Our target is 5-hydroxymethyl-dUMP N-hydrolase from the northern pike, Esox lucius. The site is a helical surface of mixed charged and hydrophobic side chains, bordered by strands and loops. Every structure and binding outcome I describe was predicted by computation, and none was measured.

Here is the target: MHIYFCGSIRGGRQDVIIYQRIVQTLQKYGEVLTEHVSHSDLSERGEDAVQDGDKFIHDRDMEWLVMSDVIIAEVTQPSLGVGYELGSARGMRKKILCLFRPSSGKSLSAMVRGAVDGSLFQVRDYKEEEVEGILEEYFKGLSKD

And here is the starting binder, a nanobody: QVQLQESGGGLVQPGGSLRLSCAASGFTFSEYDMSWVRQAPEKGLEWVSTILPLSSAGYYKDSVKGRFTVSRDNAKNTLYLQMNSLKPEDAAQYYCARIRKGSGGLSVDAVDLRGQGTQVTVSS

Structure prediction before any mutation:
């Protein structure tokens, strides 16, 4: 099983900690595809710097979406990139779980909450200590389908 | 066992063409970004081109863009490099390279497996 994980790259310390916790948990259920472990690979450019770096990142992430069976998104910190990926994945009819922390004091966009359906697109509000249990429950539910 | 095996190198005149092939075995080829990298005598390893698993388009080092075309056939587990308008500075050992999953991808630093290579020589 391939799992795509996305979350904001502009999050604070709390976001980084919870993202790492989620990715570690997801590795129990499949191979995790995510930018959150490879960000440093693009920092070295030299005189032979690659043209179309943004295009490569976009195309790679889109192919990761196509290859994945399940999309897990942490949506507490607003992100244009995550929103773009969720819209694209929904159009592909992927299985999607969005995770939102109400304790942040933020409101989740109506574009994401309103995308919930009875089957493929889910949103779960969570406290950080609950996240492993929520993921376990979710992946058990996928096996029954 | 996991293996990459390059072929198709040889001697050509400047302006000539070669087509390199790379046979992959022992892993799910269709799940990996694949690259061509090269090494000239007394020089370090240099990234040349990358192709994504599902893409028909490749990504290229500026100095080869427009002359080289990377392609893949996932049904045959084969990677290709069509090299046209070859120049003396293209002479090198060429390696087929598998790229570590979850990597930024367009450098030699992302390579986690490569073959033995095939030699390309461009005569003056």
């Amino acid at each position: 099983m391939h799992i795509y994980f996305c979350g904001s790259i502009r999050g604070g310390r709390q976001d980084v900690i919870i993202y790492q916790r989620i990715v570690q948990t997801l590795q129990k259920y499949g191979e995790v595809l995510t930018e959150h472990v490879s960000h440093s690979d693009l920092s070295e450019r030299g005189e032979d710097a690659v043209q179309d770096g943004d295009k490569f990142i976009h195309d790679r992430d889109m192919e990761w979406l196509v290859m994945s069976d399940v999309i897990i998104a942490e949506v507490t910190q607003p992100s244009l990139g995550v929103g773009y990926e969720l819209g694209s994945a929904r159009g592909m009819r992927k299985k999607i779980l969005c995770l939102f922390r109400p304790s942040s004091g933020k409101s989740l966009s109506a574009m994401v909450r309103g995308a919930v359906d009875g089957s493929l697109f889910q949103v779960r509000d969570y406290k950080e200590e609950e996240v492993e249990g929520i993921l376990e429950e979710y992946f058990k539910g996928l096996s029954k389908d | 066992q996991v293996q990459l095996q390059e072929s198709g190198g040889g001697l050509v005149q400047p302006g000539g063409s070669l087509r390199l092939s790379c046979a992959a075995s022992g892993f799910t080829f269709s799940e990996y970004d694949m690259s061509w990298v090269r090494q000239a005598p007394e020089k370090g390893l240099e990234w040349v081109s990358t192709i994504l698993p599902l893409s028909s388009a490749g990504y290229y080092k500026d100095s080869v863009k427009g002359r080289f075309t990377v392609s893949r056939d996932n049904a045959k587990n084969t990677l290709y490099l069509q090299m046209n308008s070859l120049k003396p500075e293209d002479a090198a050992q060429y390696y087929c390279a598998r790229i570590r999953k979850g990597s930024g991808g367009l450098s030699v630093d992302a390579v986690d497996l490569r073959g033995q290579g095939t030699q390309v020589t461009v005569s003056s």

I number each chain sequentially, without an antibody numbering scheme. At the start, the binder's CDR2 loop lay along the target helix bearing Phe56, Asp59, Arg60 and Glu63, while CDR3 reached target Glu31 and Ser38. Each mutant was built on the current lead, meaning the best design up to that point.

With the starting design as the baseline, D33I raised predicted affinity and became the current lead. In CDR1, Asp33 had made no steady contact, whereas isoleucine rested against target Arg60. Arginine has a hydrocarbon stem beneath its charged tip, which may explain why a nonpolar neighbour suited it.

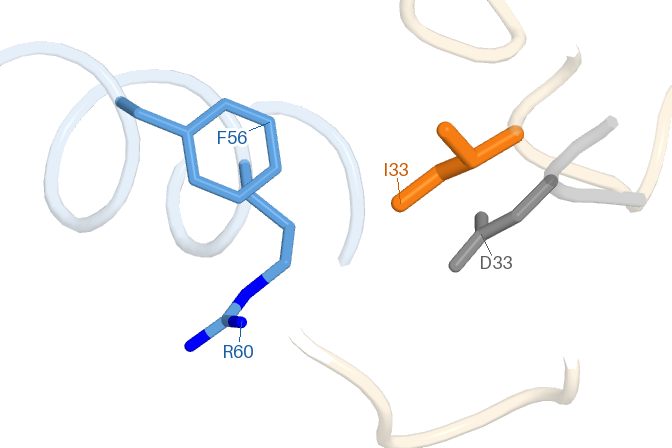
D33I near target Phe56 and Arg60, with the old side chain gray, the new one orange and target residues blue. The close-ups each come from a single predicted structure, whose polar contacts are dashed; only those that persist from model to model count as bonds in the text.

In simulations of the complex, the S103R mutant bound about as favorably as the current lead, which stayed. Ser103 in CDR3 had only grazed the target. In a shifted pose, arginine formed a salt bridge with target Glu85 and a backbone hydrogen bond with target Glu35, but repulsion from target Arg60 may have offset these gains.

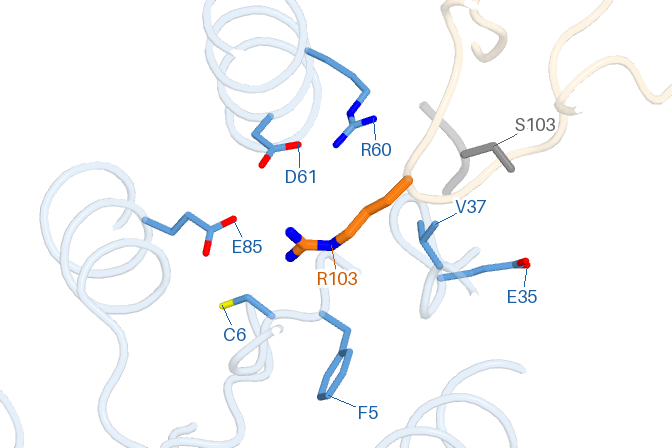
S103R with target Glu35, Arg60 and Glu85, the old binder overlaid on the new pose.

With L106Q, the binder was predicted to grip the target about the same, so leucine stayed. This CDR3 residue kept its contact with target Phe56 and, as the pose moved, added a backbone hydrogen bond to target Arg45, to no evident benefit.

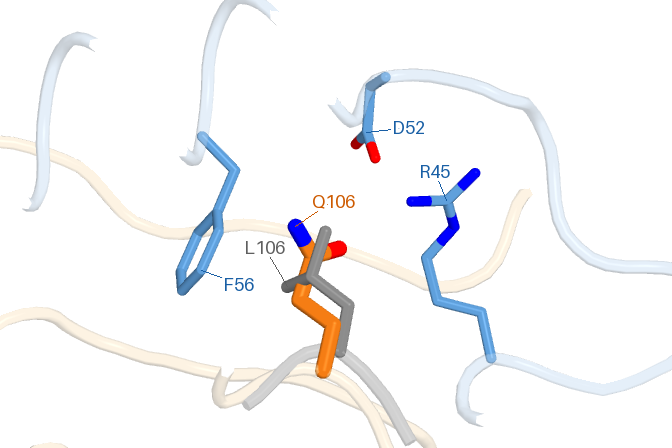
L106Q with target Arg45, Asp52 and Phe56, the old binder overlaid on the new pose.

With S56G+S103R in place, modelled binding was stronger, and both substitutions were carried forward. Gly56 in CDR2 gave up serine's hydrogen bonds to target Glu63. The pose shifted, and Arg103 now formed a salt bridge with target Glu44. Since S103R alone had not helped, flexible glycine may have let arginine find a better placement, although S56G was never tried alone.

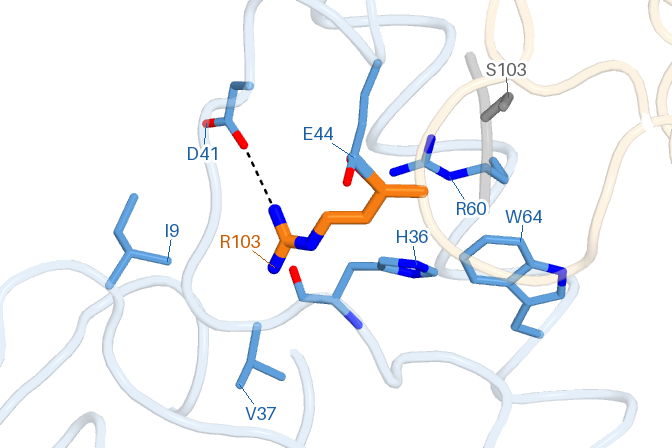
S103R with target Asp41, Glu44 and Arg60.

Against this new baseline, S55T+A57K+K101L left predicted affinity about level and was set aside. In CDR2, Thr55 kept serine's hydrogen bonds to target Glu63 and added packing, while Lys57 paired with target Asp59 but approached target Lys55. In CDR3, Leu101 traded a salt bridge to target Glu31 for nonpolar contact with target Leu33. The pose also moved, and gains and losses may have cancelled.

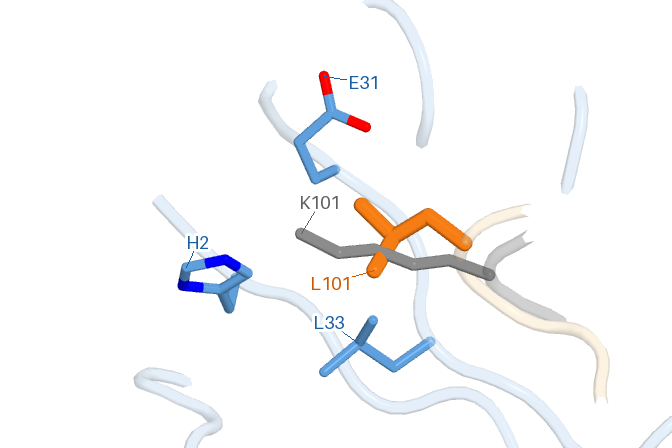
K101L with target His2, Glu31 and Leu33.

In simulations, S55T+R103Y bound as favorably as the current lead and was not kept. Thr55 again nestled against target Glu63. Tyr103 replaced the salt bridge to target Glu44 with a hydrogen bond to target Asp41 and contact with target Val37, apparently an even exchange.

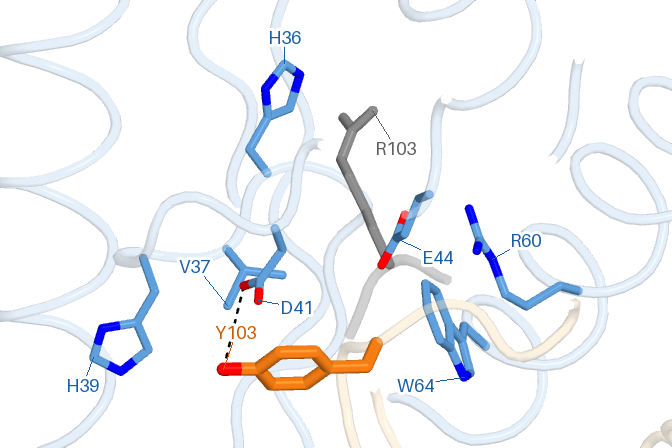
R103Y with target Val37, Asp41 and Glu44.

With L54I+S55T, the computed grip was about the same, and the current lead stood. In CDR2, Ile54 met target Glu63, Val66 and Met67 just as leucine had, suggesting that this patch accepted either hydrophobic shape. Thr55 added its packing, while the binder's Arg103 lost its salt bridge.

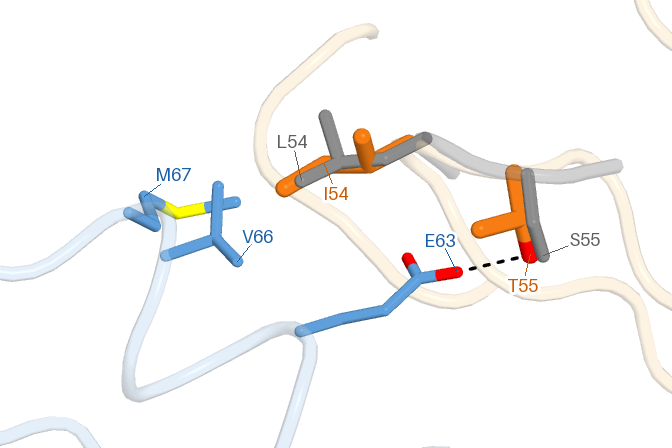
L54I+S55T with target Glu63, Val66 and Met67.

With A57K alone in place, predicted binding matched that of the current lead, so alanine remained. Ala57 had no steady partner. Lysine formed a salt bridge with target Asp59 but sat near target Lys55, so attraction and repulsion plausibly balanced.

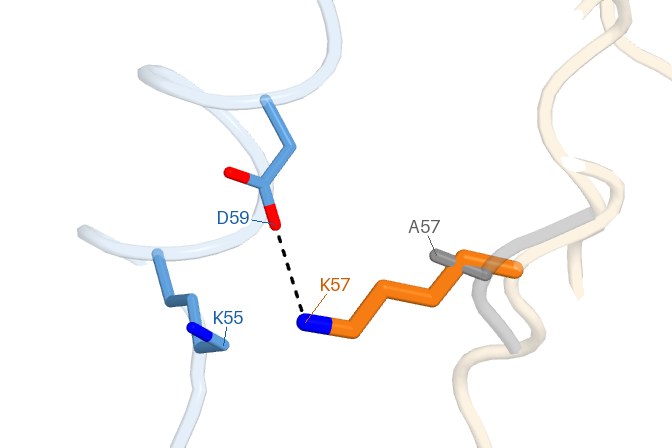
A57K with target Lys55 and Asp59.

Relative to the current lead, R100P+K101L kept computed affinity at baseline and was dropped. In CDR3, Pro100 lost arginine's hydrogen bond to target His36, and Leu101 lost lysine's salt bridge. New contacts in the shifted pose, including one from the binder's Gly104 backbone to target Asp41, may have compensated.

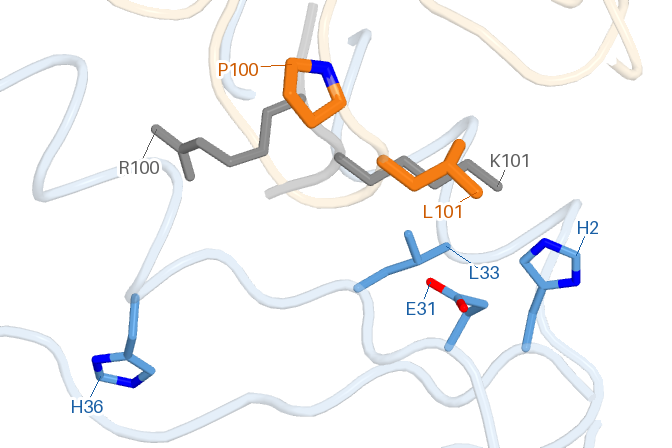
R100P+K101L with target His2, Glu31, Leu33 and His36.

In simulations, S55T+I99S+K101L bound slightly more favorably and became the current lead. Thr55 added packing against target Glu63, and Leu101 leaned on target Glu31 without the salt bridge. Position 99 in CDR3 had no steady contact before or after, so any effect there was presumably indirect. The pose shifted too, and I cannot assign this small gain to any one substitution.

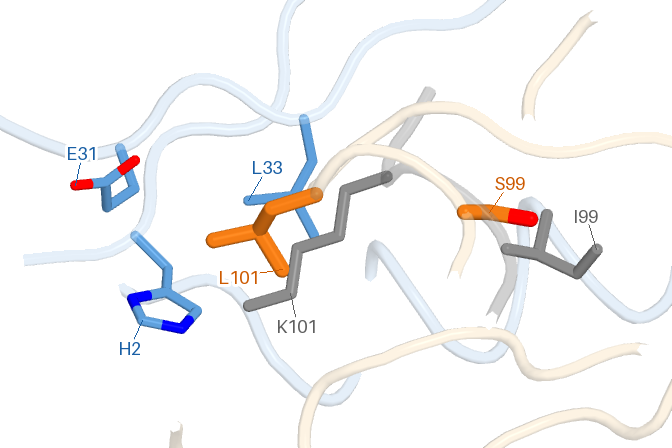
I99S+K101L with target His2, Glu31 and Leu33.

With S99Q, the modelled grip was about the same, and serine stayed. Neither polar side chain engaged the target steadily, which fit a position lying outside the interface.

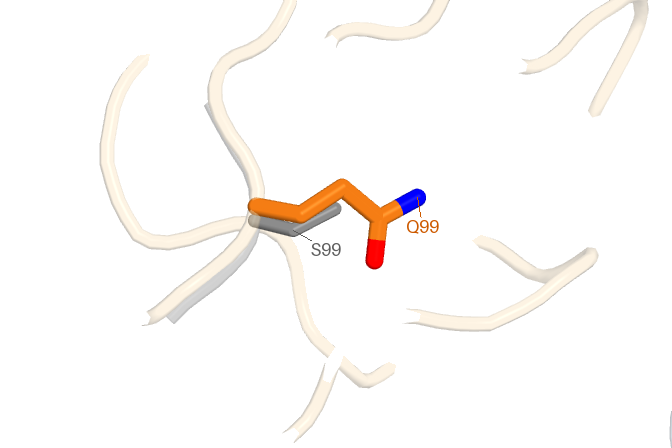
S99Q, with no target residue near enough to draw.

With E31S+L54I in place, predicted binding was weaker than for the current lead, and the pair was rejected. The binder's own Glu31, in CDR1, had hydrogen bonded to target His2 and lain against target Met67; the shorter serine hardly reached either. Ile54 preserved leucine's contacts and had been tolerated earlier, so I suspect the lost glutamate, though no mutant isolated it.

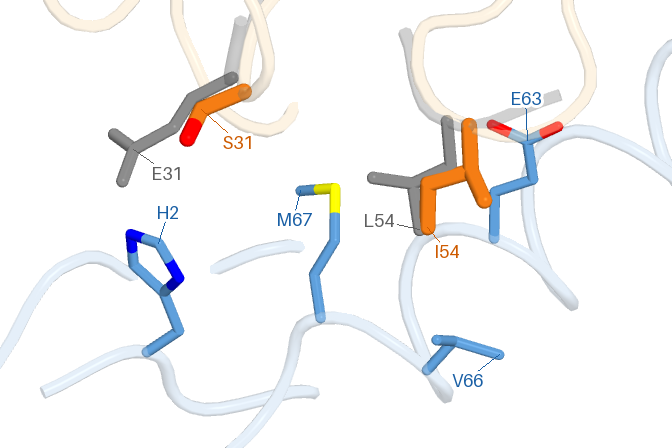
E31S+L54I with target His2, Glu63, Val66 and Met67.

Compared with the current lead, T55K held predicted affinity at baseline and was not adopted. Lysine lost threonine's side-chain contacts with target Glu63 but kept the backbone hydrogen bond. Serine had made that bond too, so the backbone may have mattered more here than the side chain.

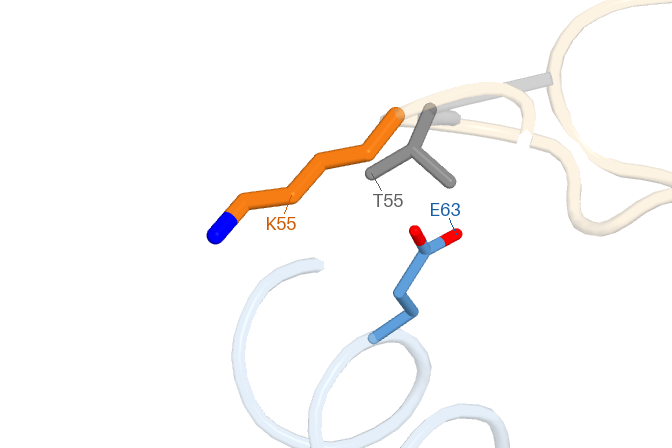
T55K with target Glu63.

In simulations on this newer background, A57K bound as favorably as the current lead and was again left out. Where alanine had no partner, lysine once more paired with target Asp59 beside the like charge of target Lys55, probably the same trade-off as before.

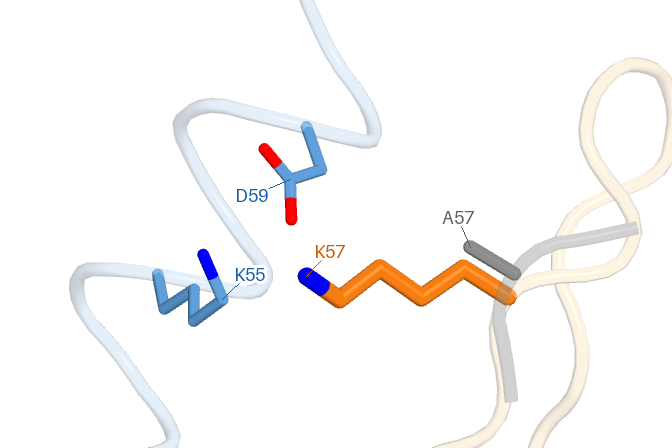
A57K beside target Lys55 and Asp59.

With R103P, the binder was predicted to grip the target worse, so arginine stayed. By now Arg103 only brushed the target, so a lost salt bridge at this position was not the explanation. Proline settled against target Glu35 and Val37, but the pose moved, parting binder Ile33 from target Trp64 and binder Lys65 from target Asp52. Its rigid ring may have distorted CDR3.

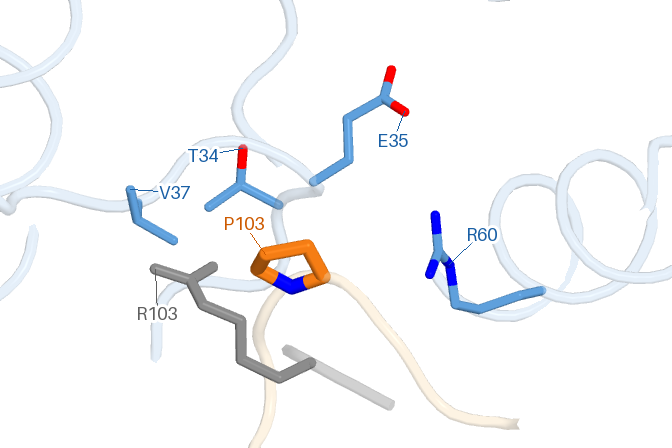
R103P with target Glu35 and Val37, the old binder overlaid on the new pose.

The best design overall therefore carried D33I+S55T+S56G+I99S+K101L+S103R. Its interface was modelled with confidence, and its predicted binding was far better than at the start.

Here is its sequence: QVQLQESGGGLVQPGGSLRLSCAASGFTFSEYIMSWVRQAPEKGLEWVSTILPLTGAGYYKDSVKGRFTVSRDNAKNTLYLQMNSLKPEDAAQYYCARSRLGRGGLSVDAVDLRGQGTQVTVSS

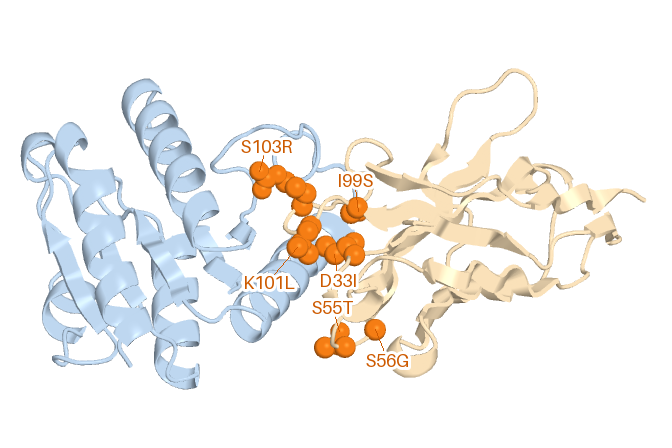
The final complex, with the target pale blue, the binder pale orange and the substituted side chains as orange spheres.

So what did this target want from a binder? The predictions favored hydrophobic cover for its helix: binder Ile33 against target Arg60 and Trp64, binder Leu52, Tyr59 and Leu106 around target Phe56, and a branched nonpolar side chain at binder position 54 beside target Val66 and Met67. Of these, Ile33 had the clearest support, having helped on its own.

The favored designs also kept polar anchors: the CDR2 backbone at positions 54 and 55 on target Glu63, the binder's Tyr59 hydroxyl on target Asp59, framework Lys65 on target Asp52, and binder Glu31 on target His2. Binder Gly56 and Arg103 were favored together, while positions 55, 99 and 101 tolerated quite different side chains, and position 106 accepted glutamine.

The predictions argued against aspartate at binder position 33, proline at 103 and, probably, shortening the binder's Glu31. They also gave no reward for a new salt bridge that brought a like charge alongside it.